The target is a dodecin domain-containing protein from a Thermoproteota archaeon. Its binding site spans one helix, neighboring strands and nearby loops.

Target sequence: MTVLKNIELVGESKEGFEKAIVEALEQARKTIRNIRRIKVLSMSATVKDGKIDVYRARVKITFEVER

The starting design is a helical minibinder of 87 residues: DNSAEFERKLRELARELGRILHRELGIPEKTVEDAVIGFGRYQVNPGNVPGLRRFNDILKALTAAQAIAAAALITERVNELIDRFEQ

Folding the sequences together gives this model.
């Protein structure tokens, strides 16, 4: 008997999409222990001088809620 | 078992995206396949950090426009698959 909940977060990084996603996950990990999945809803970036400047990832994190 | 079926479908998707991105961007098919599989596995089990890293690595080798387009395509297709198994 498992109840699941979702939260959405946006992670940002100047270093890469991996770091942007991990930043969002690490923020969630500060208050959530039983993370089951992370769905990357979208990824975007700003571009400056032909290069990516800020990487951004919107994620949905699914976790177990205990009774 | 949804876990085994998800893995099979993820490999099928990875092969499809491997052909597309090899054709359009020149990335070796196997490299794309490994990245897509890793990305999908990471999303269902966030402890699979090497999978996310493989995905990030192929994007880092691309131009900004290519990286954004590839990330969007892979994310969209993997999301569609995950949605079918998210229950």
């Amino acid at each position: 008997m498992t109840v699941l909940k979702n939260i959405e977060l946006v992670g940002e990084s100047k270093e890469g999409f991996e770091k942007a996603i991990v930043e969002a996950l690490e923020q969630a990990r500060k208050t959530i222990r039983n993370i089951r999945r992370i769905k990357v809803l979208s990824m975007s970036a700003t571009v400056k001088d032909g290069k990516i400047d800020v990487y951004r990832a919107r994620v949905k994190i699914t976790f177990e809620v205990e009774r | 078992d949804n876990s085994a079926e998800f893995e099979r479908k993820l490999r099928e998707l990875a092969r499809e995206l491997g052909r597309i991105l090899h054709r359009e961007l020149g990335i070796p098919e196997k490299t794309v396949e490994d990245a897509v599989i890793g990305f999908g596995r990471y999303q269902v089990n966030p402890g699979n950090v090497p999978g996310l890293r493989r995905f990030n690595d192929i994007l880092k080798a691309l131009t900004a426009a290519q990286a954004i387009a590839a990330a969007a395509l892979i994310t969209e297709r993997v999301n569609e698959l995950i949605d079918r198994f998210e229950q």

The target offers nonpolar side chains such as F17, I21, V40, M43 and I52, the charges of E18, R37 and K39, and accessible backbone groups. All structures and binding outcomes here come from computational prediction, not measurement. Each mutation is made on the working design, the best so far, and compared with it.

## Design 1: Q43L

Q43, in binder helix 2, lies against target I38, K39 and V40 and hydrogen-bonds to the backbone of I38 and V40. With leucine here, the design ranks worse, and no reliable binding arrangement emerges. Leucine's side chain cannot form hydrogen bonds, which probably matters beside this strand.

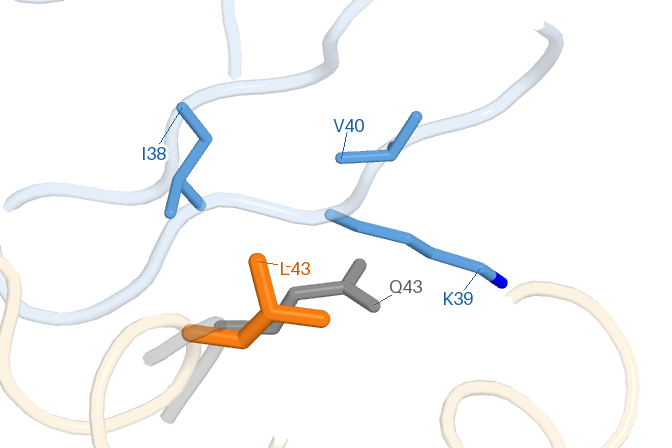
Q43L beside target I38, K39 and V40, with the old side chain gray, the new one orange and target residues blue. The close-ups each come from a single predicted structure, whose polar contacts are dashed; only those that persist from model to model count as bonds in the text.

## Design 2: A67G

A67, in binder helix 4, only grazes target I52. Removing its methyl group is expected to hurt, and the binder's placement becomes uncertain. With so little contact to lose, the likelier cause is glycine's tendency to loosen helices.

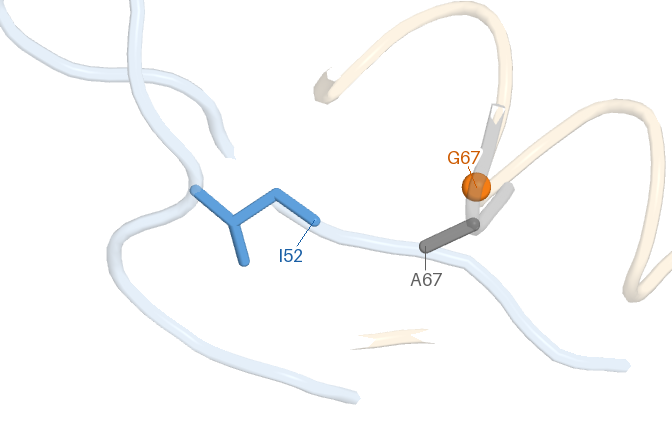
A67G with target I52.

## Design 3: I68R

This mutation puts arginine in place of binder I68, which rests on target A45. The calculation disfavors it and finds no convincing complex. A long, charged side chain is probably a poor match for this nonpolar patch.

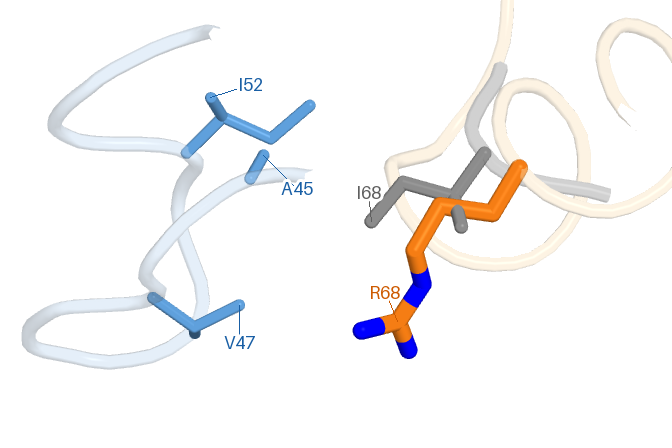
I68R near target A45, V47 and I52.

## Design 4: L52V

L52, in binder helix 3, leans against E18 and I21 on the target helix. The valine version ranks lower and cannot be placed with confidence. Valine may be too short to reach these partners.

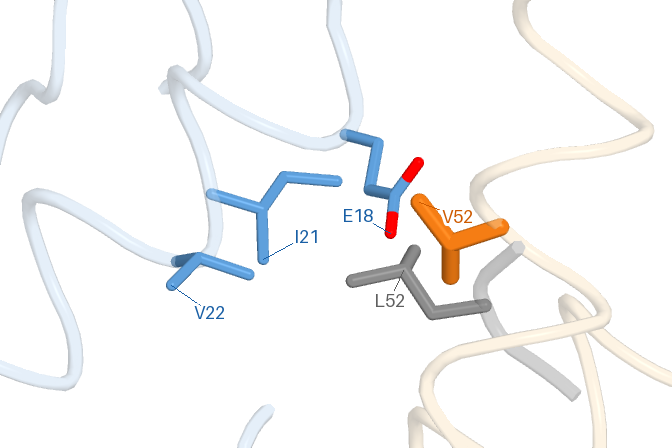
L52V with target E18, I21 and V22.

## Design 5: A71P

A71, in binder helix 4, sits against target F17. Proline here ranks worse, leaving the binding geometry unresolved. Proline lacks the backbone NH that a helix uses for hydrogen bonding, so it plausibly distorts this part of the binding face.

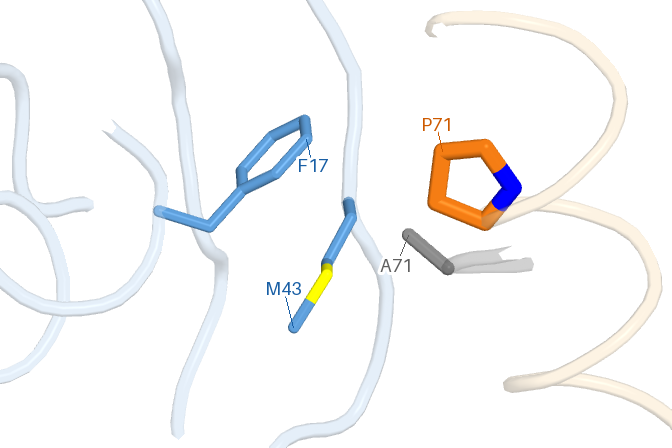
A71P beside target F17 and M43.

## Design 6: L52I

Binder L52, which touches target E18 and I21, now becomes isoleucine. The ranking is essentially unchanged, so the starting sequence remains the working design. Isoleucine keeps both partners. It branches near the backbone as valine does, which suggests that valine's problem is its smaller size.

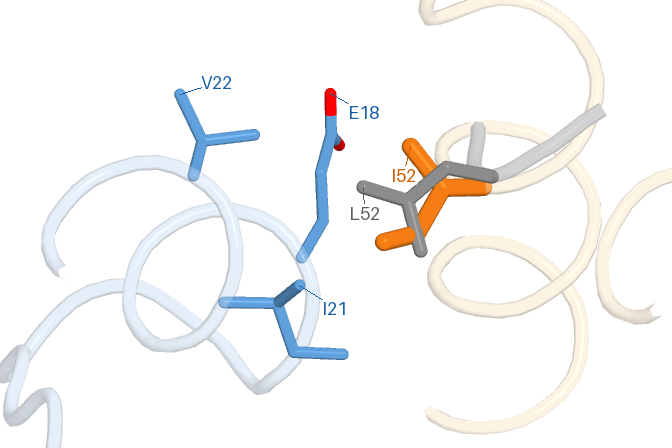
L52I with target E18, I21 and V22.

## Design 7: N56S

N56, in binder helix 3, hydrogen-bonds to the backbone of target F17 and E18 and lies against E18. With serine, the design ranks far better, and N56S is carried forward.

S56 keeps the contact and backbone bond with target E18, though not the bond to F17, and binder T75 gains contact with target S42. A shorter polar side chain may let the binder settle closer to the start of the target helix, but the contacts alone do not explain so large a gain.

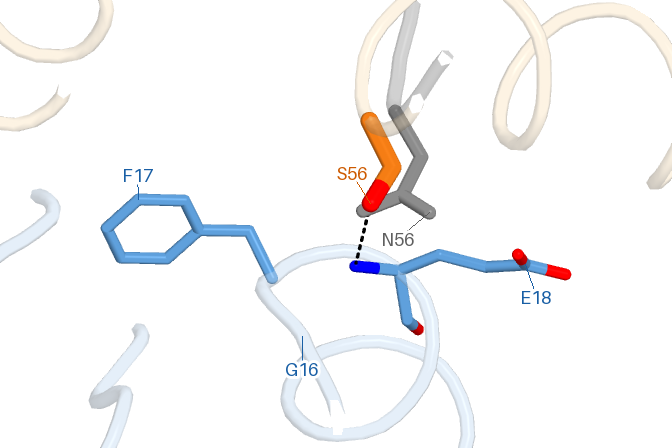
N56S beside target G16, F17 and E18.

## Design 8: Q43N

Binder Q43, which lies along target I38, K39 and V40 and bonds to that strand's backbone, is shortened by one carbon to asparagine. The calculation strongly favors the change, and Q43N joins N56S in the working design.

N43 still touches target K39 and V40 and bonds to the V40 backbone, while the backbones of binder N43 and V44 now bond to target R37. Binder F55 reaches target F17, and S56 bonds to that residue's backbone. Binder Y42 leaves target I38, and binder E86 loses its salt bridge to target K60. Taken with Q43L, this suggests that the position needs a polar group and fits best with a short one.

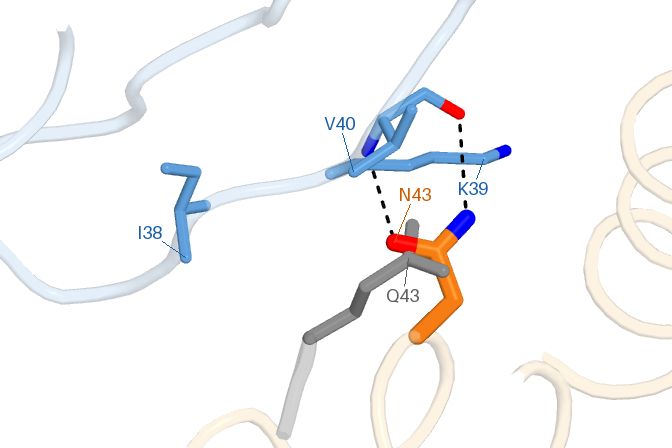
Q43N with target I38, K39 and V40.

## Design 9: V49R

V49, in binder helix 3, makes only glancing contact with target E18. Arginine here ranks far lower. R49 forms a salt bridge with target E18 and touches V22, but binder N43 loses its bond to target R37 and its packing against K39 and V40. The new attraction may draw the binder away from a more valuable fit along the strand.

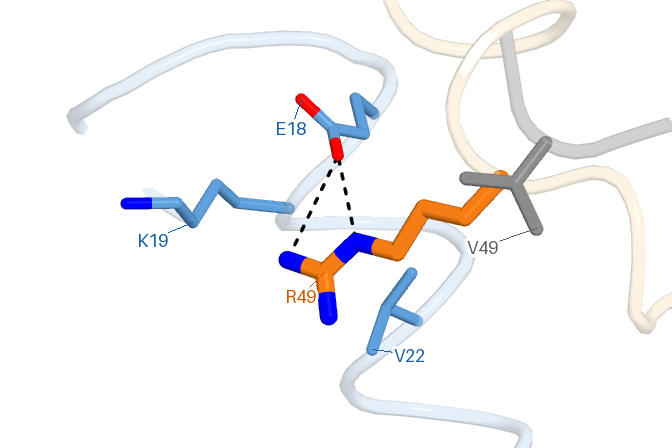
V49R near target E18, K19 and V22.

## Design 10: A67F

Phenylalanine replaces binder A67, which scarcely reaches target I52. This is expected to hurt considerably. The ring meets target S44, A45 and I52, but binder A64 and I68 lose target K51 and A45 respectively, and binder V44 loses its bond to target R37. The added bulk seems to displace its neighbors.

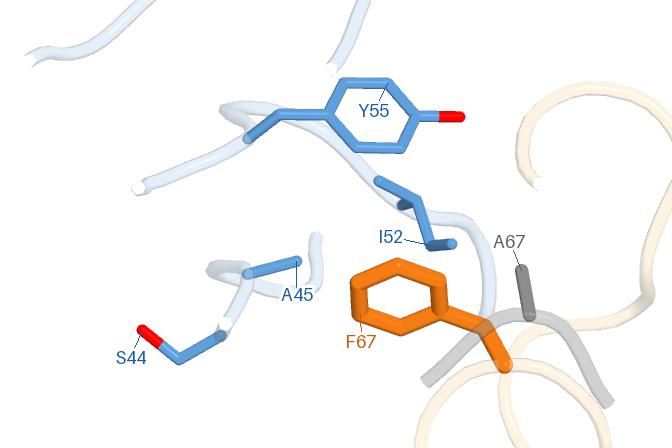
A67F with target S44, A45, I52 and Y55.

## Design 11: P46G

P46, in the loop between binder helices 2 and 3, rests on target I38. The glycine variant ranks far worse. G46 hardly reaches I38, binder V44 no longer bonds to target R37, and binder F55 and I68 part from target F17 and I52 respectively. Proline probably supplies both a packing surface and the stiffness that keeps the helices aligned.

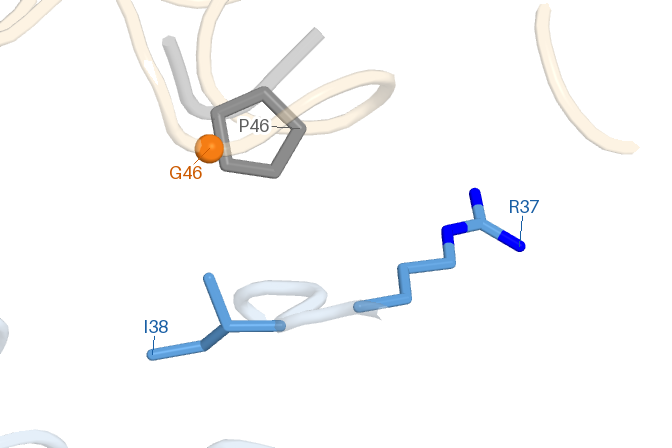
P46G beside target R37 and I38.

## Design 12: F39Q

F39, in binder helix 2, covers target V40 and M43. Glutamine is strongly disfavored by the calculation, and no dependable bound structure results. A polar amide is presumably a poor substitute for an aromatic ring against these hydrophobic side chains.

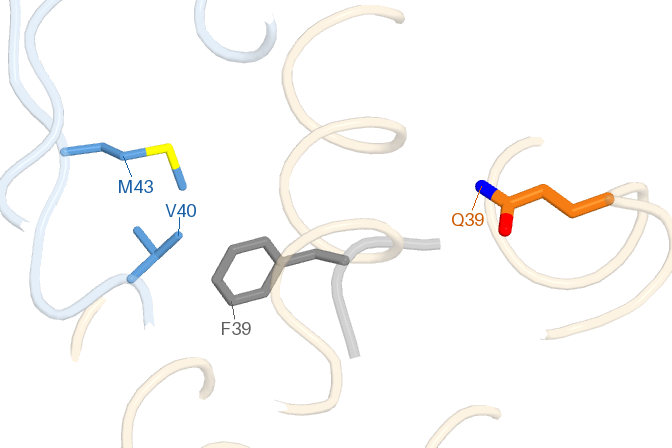
F39Q, laid onto the earlier design's pose, with target V40 and M43.

## Design 13: D83E

D83, in binder helix 4, forms a salt bridge with target K39. Lengthened to glutamate, it ranks about the same, and the working design keeps D83. E83 only brushes K39, so this salt bridge appears to contribute little.

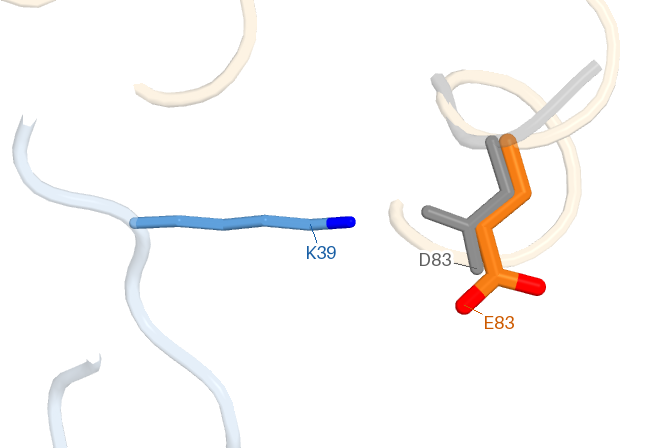
D83E with target K39.

## Design 14: T75V

Binder T75, in helix 4, touches target S42, and valine swaps its hydroxyl for a methyl group. The design ranks much lower. V75 lies against target V40 and M43 instead, while binder N43 loses its bond to target R37 and its packing against K39 and V40. The more hydrophobic side chain may shift the binder along the strand at N43's expense.

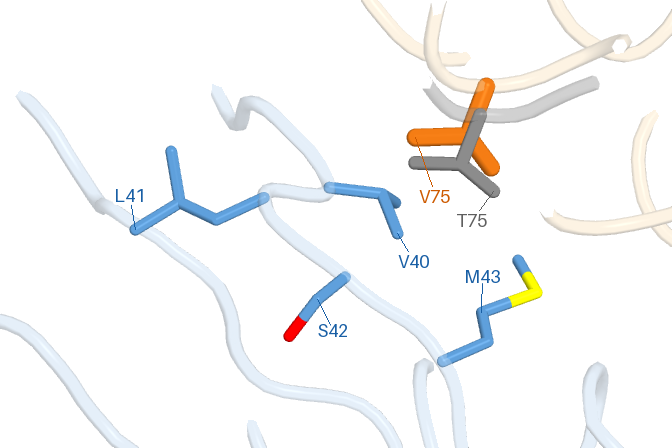
T75V beside target V40, L41, S42 and M43.

## Design 15: I68F

In the working design, binder I68 fits against target A45 and I52. Phenylalanine here is expected to hurt badly, and the prediction settles on no trustworthy arrangement. Since arginine also ranks worse, the position probably depends on compact shape as well as nonpolar character.

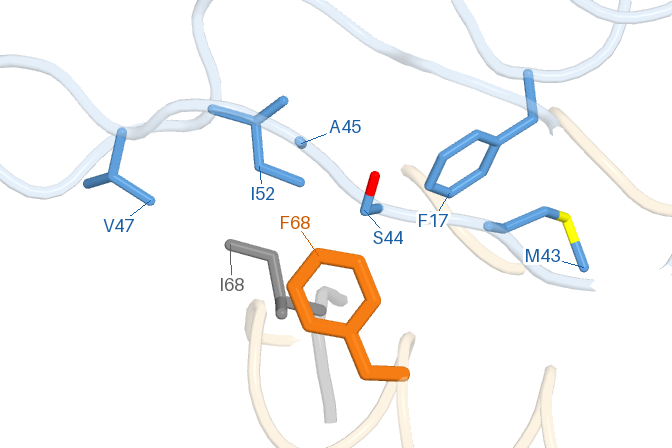
I68F among target F17, M43, S44, A45, V47 and I52.

## Design 16: A67W

Binder A67, with its faint contact to target I52, becomes tryptophan. The result ranks far worse. W67 spreads over target F17, S44, A45, I52 and Y55, yet binder V44, A64 and I68 lose the same contacts as with A67F. Again, a large ring seems to gain its own contacts by disturbing the surrounding fit.

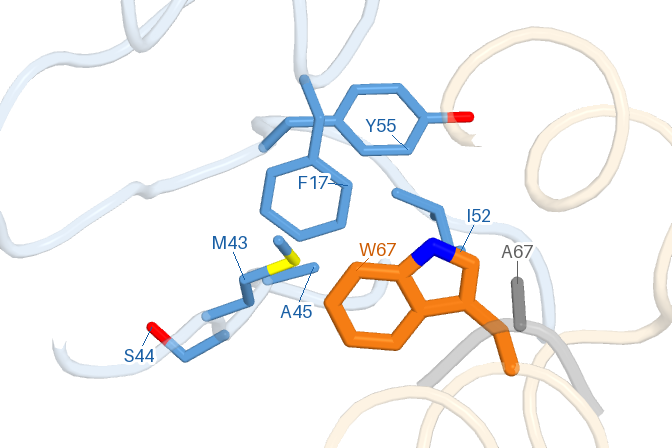
A67W among target F17, M43, S44, A45, I52 and Y55.

## What the target wants

The best design overall carries Q43N and N56S, ranks far better than the start and has a confidently predicted interface.

Final sequence: DNSAEFERKLRELARELGRILHRELGIPEKTVEDAVIGFGRYNVNPGNVPGLRRFSDILKALTAAQAIAAAALITERVNELIDRFEQ

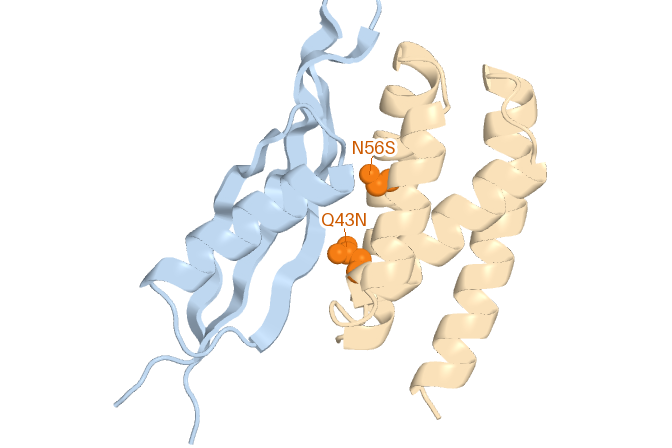
The final complex, with the target pale blue, the binder pale orange and the side chains changed by Q43N and N56S as orange spheres.

The predictions favor short polar side chains where the binder meets target backbone: asparagine at binder position 43, beside target V40, and serine at 56, beside target F17 and E18.

They also favor well-fitted nonpolar packing. Binder position 39 suits phenylalanine against target V40 and M43, position 52 leucine or isoleucine against target E18 and I21, and position 68 isoleucine against target A45 and I52. Among the residues tried, the binder does best with alanine at 67 and 71, proline at 46 and threonine at 75, while position 83 accepts either acidic residue.

The calculations argue against glycine or proline at the tested sites in binder helix 4, glycine at loop position 46, large rings at 67 or 68, and polar or charged replacements at 39 or 68. They also disfavor nonpolar replacements at 43 and 75, a shorter side chain at 52 and arginine at 49. On this target, an extra salt bridge or broader contact is not expected to help when it disturbs the existing fit along the strand.